A binder for this site has to cover exposed methionines, aromatic rings and alanines while accommodating the lysines and arginines around them, which are costly to strip of water. The target is a DUF1801 domain-containing protein from Sphingomonadaceae, and the design is a helical minibinder of 76 residues. All structures and outcomes here come from computation, not measurement.

Target sequence: MQTAGDRNAASVEAYIDSIDEKRRDEFRAAFDSLSAQVPDGYDLNMTWGFPTFEVPMDVSGPTYNKKPLMFAALAAQKNHLGLYVMCAYMSEDRMARLEQAWKAHGSKLDRGKACIRFKSNDEVPWDAVGREIDLTPAEFADAATKARDEAIGKGKRA

Starting binder: MSLDDYIKEYAEDFDVDPEELKKFVKSEEIKKEFEELFGQDAEKFLKDIEKTGNLKKQFLLMFFFMFVTSIIKKLQ

Here is the predicted structure of the unmutated complex.
């Protein structure tokens, strides 16, 4: 049966409670592990339909869709857990180091287009994740702005 | 990879119906929004990604798909 978390949940705890009973403890353990690695200063909300650590609006301002900038997140998807680590997705070096860390941990990195997929918390070398996401909200917001400017150029304003 | 291939993979990663995501991404409104934000149409943008492996462009594409999937979630 479907085991995806409730994307309309009003809180992180409500989201976790909505997860299928047999997966709930696994998700909570992964969420606690991620939370322990995320630097201070990020807000935790349900902005995108799953627990999301995001840059405070007074640091980055809104994105073009008036939503906060996502930094890291965890979702209970139908067939796996999804780990969103945005700084790694914009950095070839960070992603390469994560792949090596998975391999050294005895796992294979399952890289989707938007999230790293896994089924069991013990697949993830959380200390390595922490090393690669060690950016303050201001540092990450600056990096994201630079990535946007480099990709589309500063002269492409409507 | 084609635009349809990207749509399928992002639909999986954001846990949305791939046919709904395809419908939204290919609508005239979303295509126009893409061009306003990135200065080129989605096919040309994807061609640049495939040619260069540019991670900054891939990062922005992911962010755009995250936005489109959030619209789909609100309609459900």
């Amino acid at each position: 049966m479907q085991t995806a978390g409730d994307r309309n949940a009003a809180s992180v705890e409500a989201y976790i409670d909505s997860i299928d009973e047999k997966r709930r403890d696994e998700f909570r353990a992964a969420f606690d592990s991620l939370s322990a690695q995320v630097p201070d200063g990020y807000d935790l909300n349900m902005t995108w339909g799953f627990p999301t650590f995001e840059v405070p609006m007074d640091v980055s301002g809104p994105t073009y869709n008036k939503k906060p900038l996502m930094f890291a997140a965890l979702a209970a998807q139908k067939n796996h857990l999804g780990l969103y680590v945005m700084c790694a997705y914009m950095s070839e070096d960070r992603m390469a180091r994560l792949e090596q860390a998975w391999k050294a941990h005895g796992s294979k990195l399952d890289r989707g287009k938007a999230c790293i997929r896994f089924k069991s918390n013990d697949e993830v070398p959380w200390d390595a994740v922490g090393r690669e996401i060690d950016l303050t909200p201001a540092e990450f917001a600056d990096a994201a702005t630079k990535a946007r400017d480099e990709a589309i150029g500063k002269g492409k304003r409507a | 990879m084609s635009l349809d291939d990207y749509i399928k993979e992002y639909a999986e990663d954001f846990d949305v119906d791939p046919e709904e995501l395809k419908k939204f991404v290919k609508s005239e409104e979303i295509k126009k929004e893409f061009e306003e934000l990135f200065g080129q149409d989605a096919e040309k943008f994807l061609k640049d990604i495939e040619k260069t492996g540019n991670l900054k462009k891939q990062f922005l594409l992911m962010f755009f798909f995250m936005f489109v999937t959030s619209i789909i979630k609100k309609l459900q």

At the start, the binder's first helix lies against the target's G112–C115 loop, its third meets target Y64 and I152, and its fifth runs from target M90 to W48. Each variant carries binder mutations and is compared with the baseline, the best design so far.

L37→D/K57→L changes a leucine resting against target Y64 and a lysine against target A151. Following these mutations, the complex shows impaired predicted binding, and the baseline stays. The variant cannot be placed reliably on the target, so its contacts are unknown. Burying a carboxylate beside a ring may be costly, but the two effects cannot be separated.

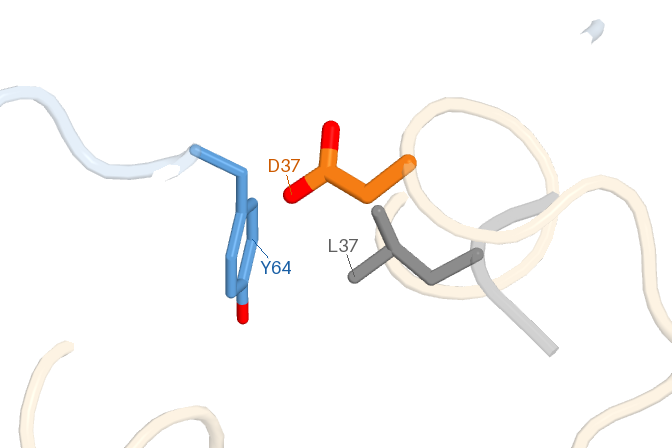
L37→D near target Y64, overlaid on the earlier pose, with the old side chain gray, the new one orange and target residues blue. The close-ups each come from a single predicted structure, whose polar contacts are dashed; some don't hold up in repeat predictions, and the text doesn't count them.

L60→Q replaces a fifth-helix leucine that touches target R148 and A151. It leaves the design a stronger predicted binder and becomes the baseline. Glutamine keeps only the contact with R148. A flexible, neutral amide may suit that charged neighbor better than a hydrocarbon does, although no hydrogen bond is seen.

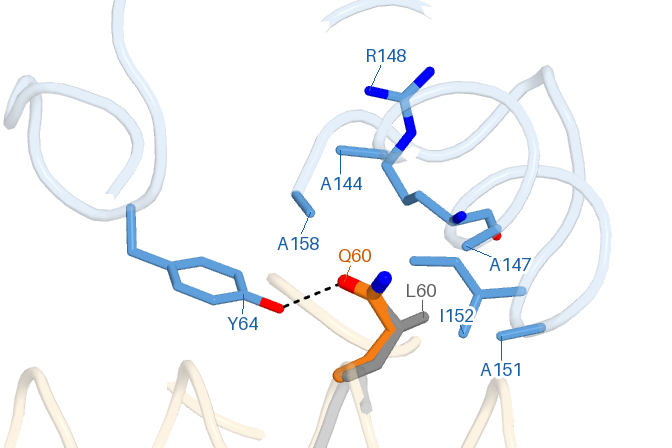
L60→Q among target A147, R148, A151 and I152.

L37→I/F67→Y alters the leucine on target Y64 and a phenylalanine on target W48 and N65. Taken together, the mutations appear binding-neutral in the model and are not kept. Binder I37 still meets Y64, while Y67 retains only N65, and binder F64 gains a backbone hydrogen bond with target Y64. Small gains and losses may cancel.

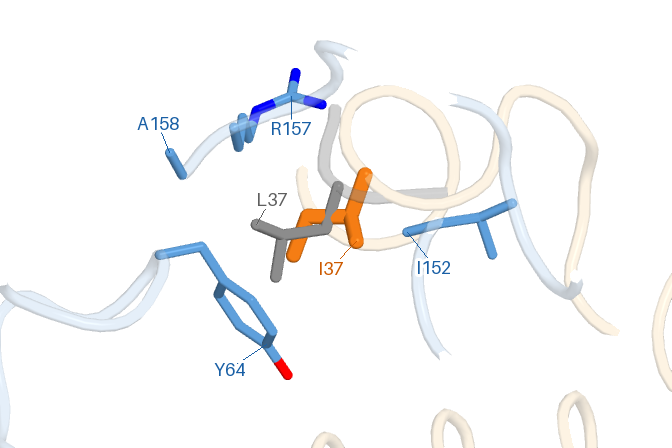
L37→I with target Y64, I152, R157 and A158.

L55→I/F59→Y changes two fifth-helix residues, the leucine lying on target M90, S91 and E92, the phenylalanine on target M86, Y89, M90 and A147. Following this pair, the complex shows improved predicted binding, and both are carried forward. Those contacts persist, I55 also reaches target Y89, and binder Q60 picks up target A151. The patch probably fits more snugly, though neither mutation can claim the credit alone.

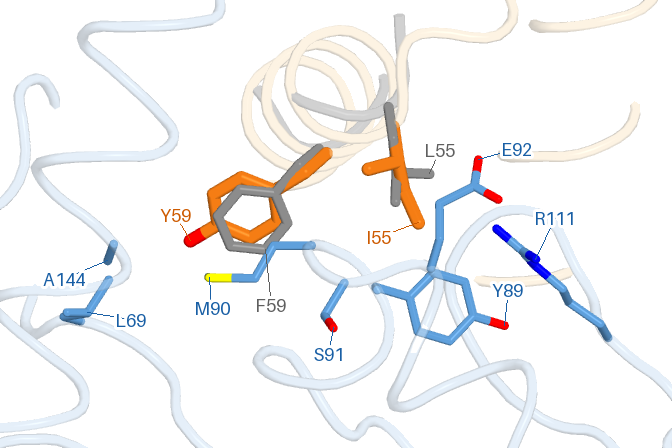
L55→I/F59→Y beside target Y89, M90, S91 and E92.

E9→T/M66→Q replaces a glutamate against target K113 and a methionine against target W48 and M70. It leaves the design a much weaker predicted binder and is dropped. T9 still touches K113, but Q66 only grazes target Y64, N65, L69 and M70, and binder M62 loses target Y89. A polar amide in a hydrophobic patch is the likelier cause, though it is not tested separately.

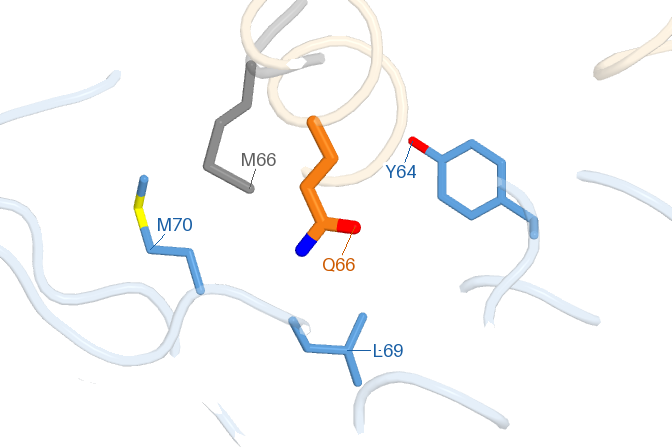
M66→Q near target Y64, L69 and M70, with the old binder overlaid on the new pose.

K73→L changes a lysine late in the fifth helix that lies against target R7. Taken on its own, it appears to favor binding in the model and joins the baseline. Leucine keeps the contact, binder L75 now settles on target W48 and G49, and binder Q76 forms a backbone hydrogen bond with target K67. Removing a positive charge beside arginine plausibly lets the binder's tail approach.

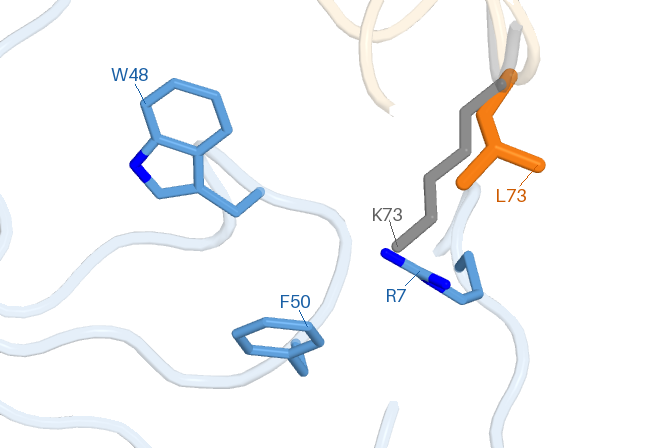
K73→L with target R7, W48 and F50.

Y10→L/K56→A replaces a tyrosine on target K113 and A114, and a lysine that touches target M90 and A147 and forms a salt bridge with target E150. Following these mutations, predicted binding is greatly impaired, and neither is kept. L10 hardly reaches its partners, while A56 touches A147 and E150 without the bridge. Other contacts shift too, including a new salt bridge from binder E9 to target K113. Losing either the ring or the lysine's charge could explain the drop.

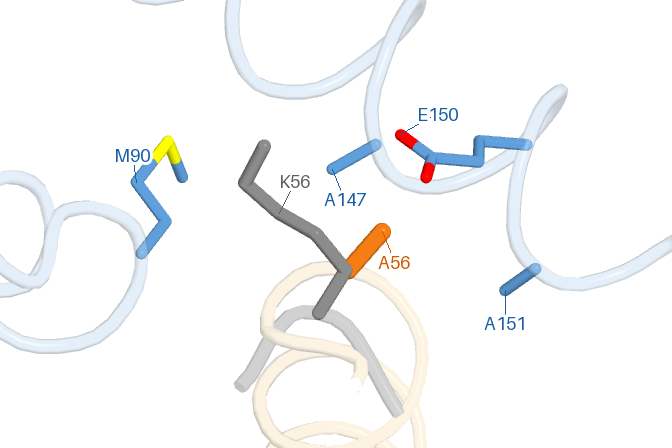
K56→A with target M90, A147, E150 and A151.

Q60→H exchanges the glutamine lying against target R148 and A151. It leaves the design a weaker predicted binder, so glutamine stays. Histidine touches the same residues, and the contacts do not explain the difference. Its rigid ring may adapt less well to the arginine.

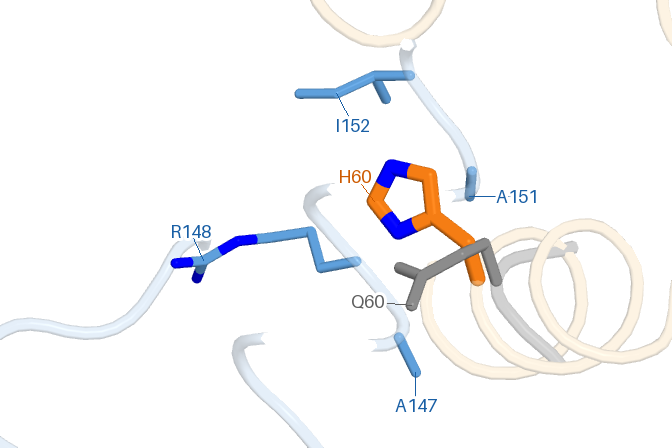
Q60→H among target A147, R148, A151 and I152.

M1→Q/Y10→L changes the first residue, which touches target K113, and the tyrosine on target K113 and A114. Taken together, they appear to strongly disfavor binding in the model and are discarded. Q1 hydrogen-bonds to K113 and binder E9 forms a salt bridge with it, but L10 loses A114, and binder Q60 and Q76 lose target A151 and K67, respectively. Two large losses now share Y10→L, which suggests, without proving, that the ring matters.

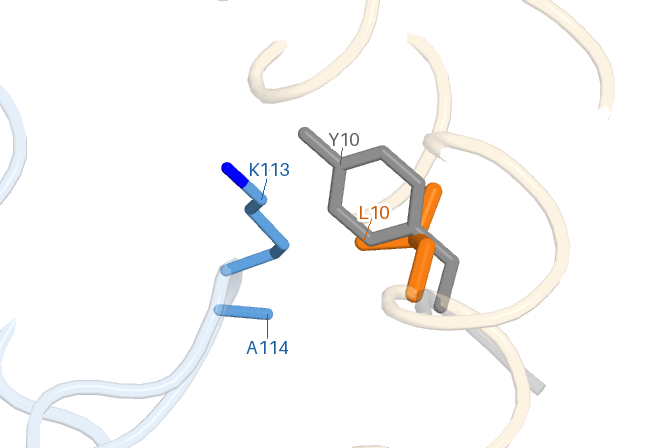
Y10→L beside target K113 and A114.

L37→F/Q60→L enlarges the leucine on target Y64 and reverts the glutamine on target R148 and A151. Following this pair, the complex shows much poorer predicted binding, and the baseline holds. F37 touches both Y64 and R148, while L60 keeps only A151. Binder Y59 loses target M86, and binder L75 leaves target W48 and G49. The reversion probably hurts, given the earlier comparison at position 60, and the bulky ring may also displace the binder.

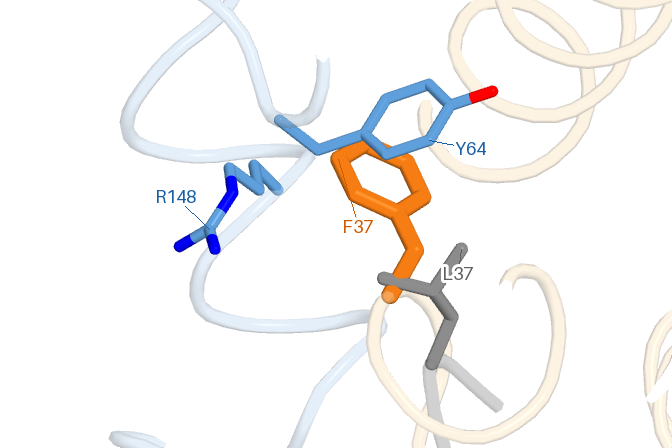
L37→F with target Y64 and R148.

E9→W/L73→W puts tryptophans in place of the glutamate on target K113 and the leucine on target R7. It leaves the design a far weaker predicted binder and is not adopted. Each ring keeps its predecessor's partner, but the tail loses target W48, G49 and its hydrogen bond with target K67, which now has the like-charged binder K74 nearby. Bulk at position 73 may dislodge the tail, though position 9 could contribute.

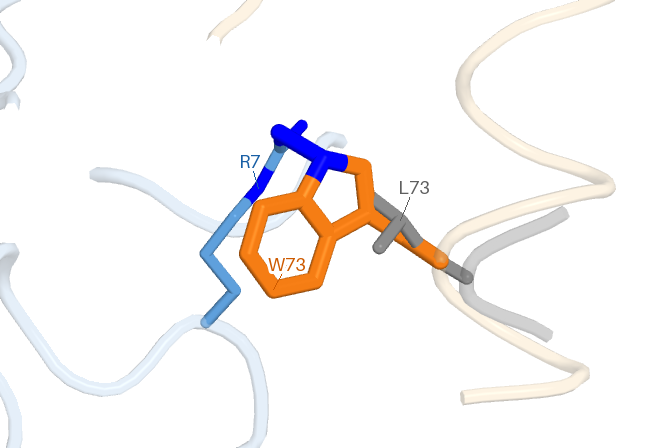
L73→W beside target R7.

L37→V/F63→V shrinks the leucine on target Y64 and a phenylalanine on target T63 and Y64. Taken together, the mutations appear to favor binding in the model, and both enter the baseline. V37 keeps Y64, V63 only brushes target M86 and A158, and binder L75 adds a backbone hydrogen bond with target K67. Less bulk around the target's Y64 loop may let the binder seat better, with either valine or both responsible.

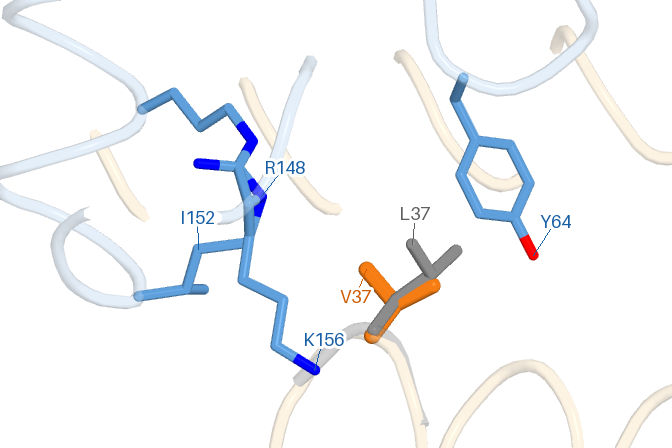
L37→V with target Y64, R148, I152 and K156.

I55→Y replaces the isoleucine spanning target Y89 through E92. Following this mutation, predicted binding is essentially unchanged, and isoleucine stays. Tyrosine keeps those contacts and hydrogen-bonds to target R111, while binder K56 bonds to the backbone of target M90. The new bonds may merely repay the cost of displacing water.

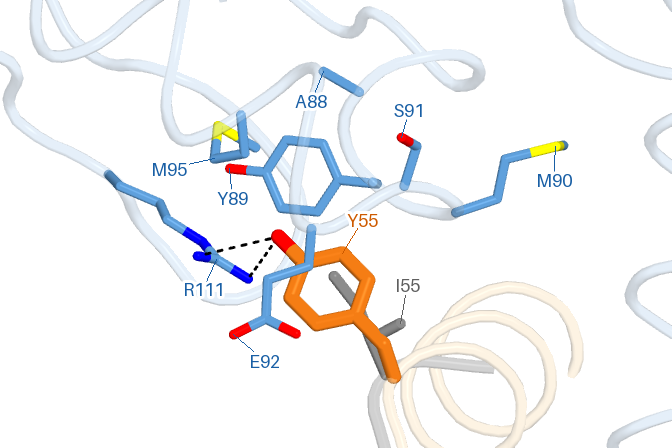
I55→Y with target Y89, M90, E92 and R111.

E9→Q/D13→P alters two acidic residues of the first helix. E9 touches target K113, while D13 nestles against the target's G112–C115 loop and hydrogen-bonds to its backbone at K113 and A114. D13 also makes a salt bridge with target R117 and backbone hydrogen bonds with target Q77 and Y84. The pair leaves the design a much weaker predicted binder and is rejected. No reliable bound arrangement emerges. Proline would remove the carboxylate's network and could distort the helix, making it the main suspect, though its effect is not isolated.

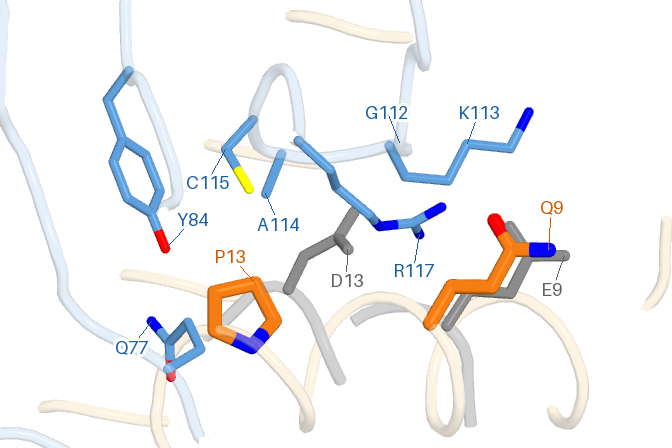
E9→Q/D13→P with target Q77, Y84, K113, A114 and R117.

E12→Q/L75→Y changes a glutamate that skims target Q77, H80 and R117, and the tail leucine that rests on target W48 and G49 and has a backbone hydrogen bond with target K67. Taken together, they appear binding-neutral in the model and are not retained. Q12 remains peripheral, Y75 has no lasting contact, and binder L73 regains a contact with target R7. That gain may offset the loss, but the contacts give no clear explanation.

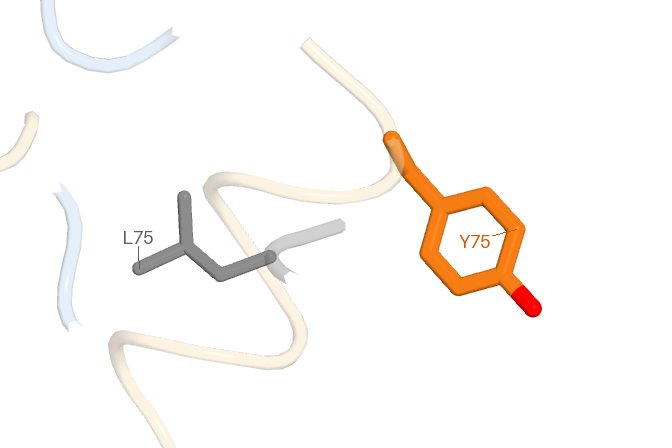
L75→Y, with the old binder overlaid on the new pose and no target residue near enough to draw.

G53→M adds a side chain to a loop glycine that lightly touches target E92. Following this mutation, the complex shows severely impaired predicted binding, so glycine stays. Methionine finds no steady partner, and binder I55, K56 and L75 lose target S91, M90 and W48, respectively. Glycine probably permits a backbone turn that positions the fifth helix.

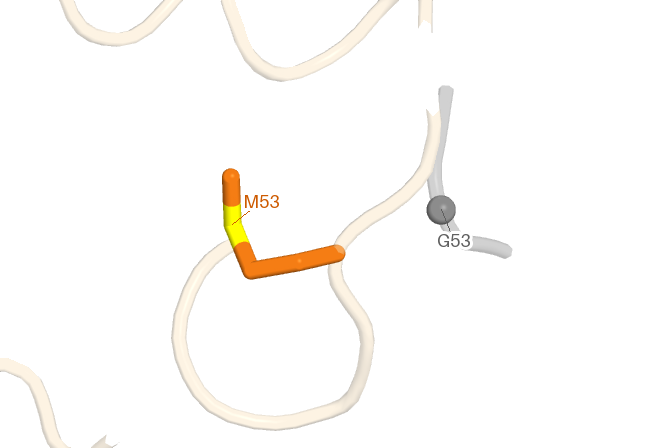
G53→M, with the old binder overlaid on the new pose and no target residue within drawing range.

F14→Y/E36→Q changes a phenylalanine on target Y84 and A114, which also has a backbone hydrogen bond with target R7, and a glutamate with a backbone hydrogen bond to target K156. It leaves the design about as good a predicted binder, and the baseline stands. Y14 preserves the phenylalanine's contacts, while Q36 has no persistent partner. The hydroxyl seems tolerated and the K156 bond dispensable, unless opposing effects cancel.

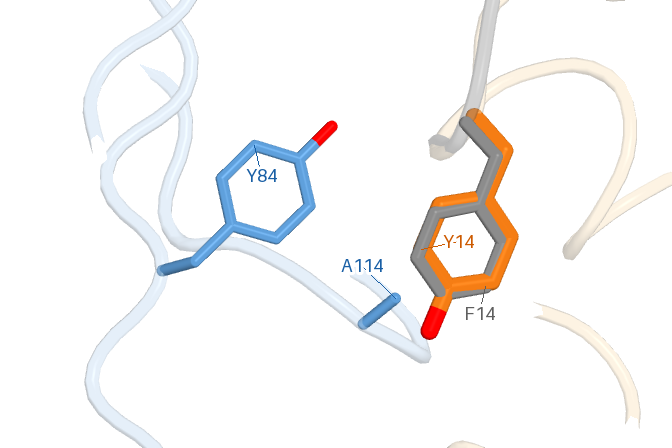
F14→Y beside target Y84 and A114.

The best design overall carries L37→V/L55→I/F59→Y/L60→Q/F63→V/K73→L. It is predicted to bind far better than the start, with a confidently modelled interface.

Final binder: MSLDDYIKEYAEDFDVDPEELKKFVKSEEIKKEFEEVFGQDAEKFLKDIEKTGNIKKQYQLMVFFMFVTSIILKLQ

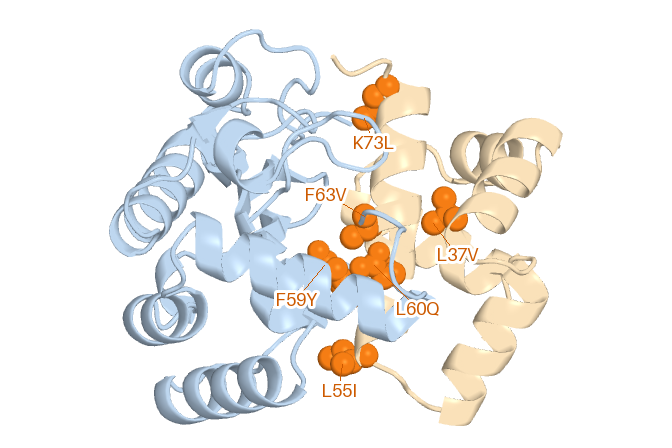
The final complex, with the target pale blue, the binder pale orange and side chains that differ from the start as orange spheres.

Against this target, the predictions favor a polar anchor on the first helix and a largely hydrophobic face on the fifth. The anchor is binder D13, engaging the target's G112–C115 loop and R117, flanked by aromatic rings at binder positions 10 and 14. On the fifth helix, I55 and Y59 cover target Y89 and M90, M66 covers target W48 and M70, and K56 pairs with target E150. Single mutations give the firmest preferences: glutamine over leucine or histidine at 60, leucine over lysine at 73, and glycine over methionine at 53. Paired valines at 37 and 63 are favored near the target's Y64 loop.

Paired mutations argue more tentatively against aspartate or phenylalanine at binder position 37, leucine at 10, proline at 13, alanine at 56, glutamine at 66 and tryptophan at 73. Keeping binder E9 is prudent, since every variant replacing it fares much worse, though always alongside another plausible cause. Extra contacts alone, as tyrosine at 55 shows, need not improve predicted binding.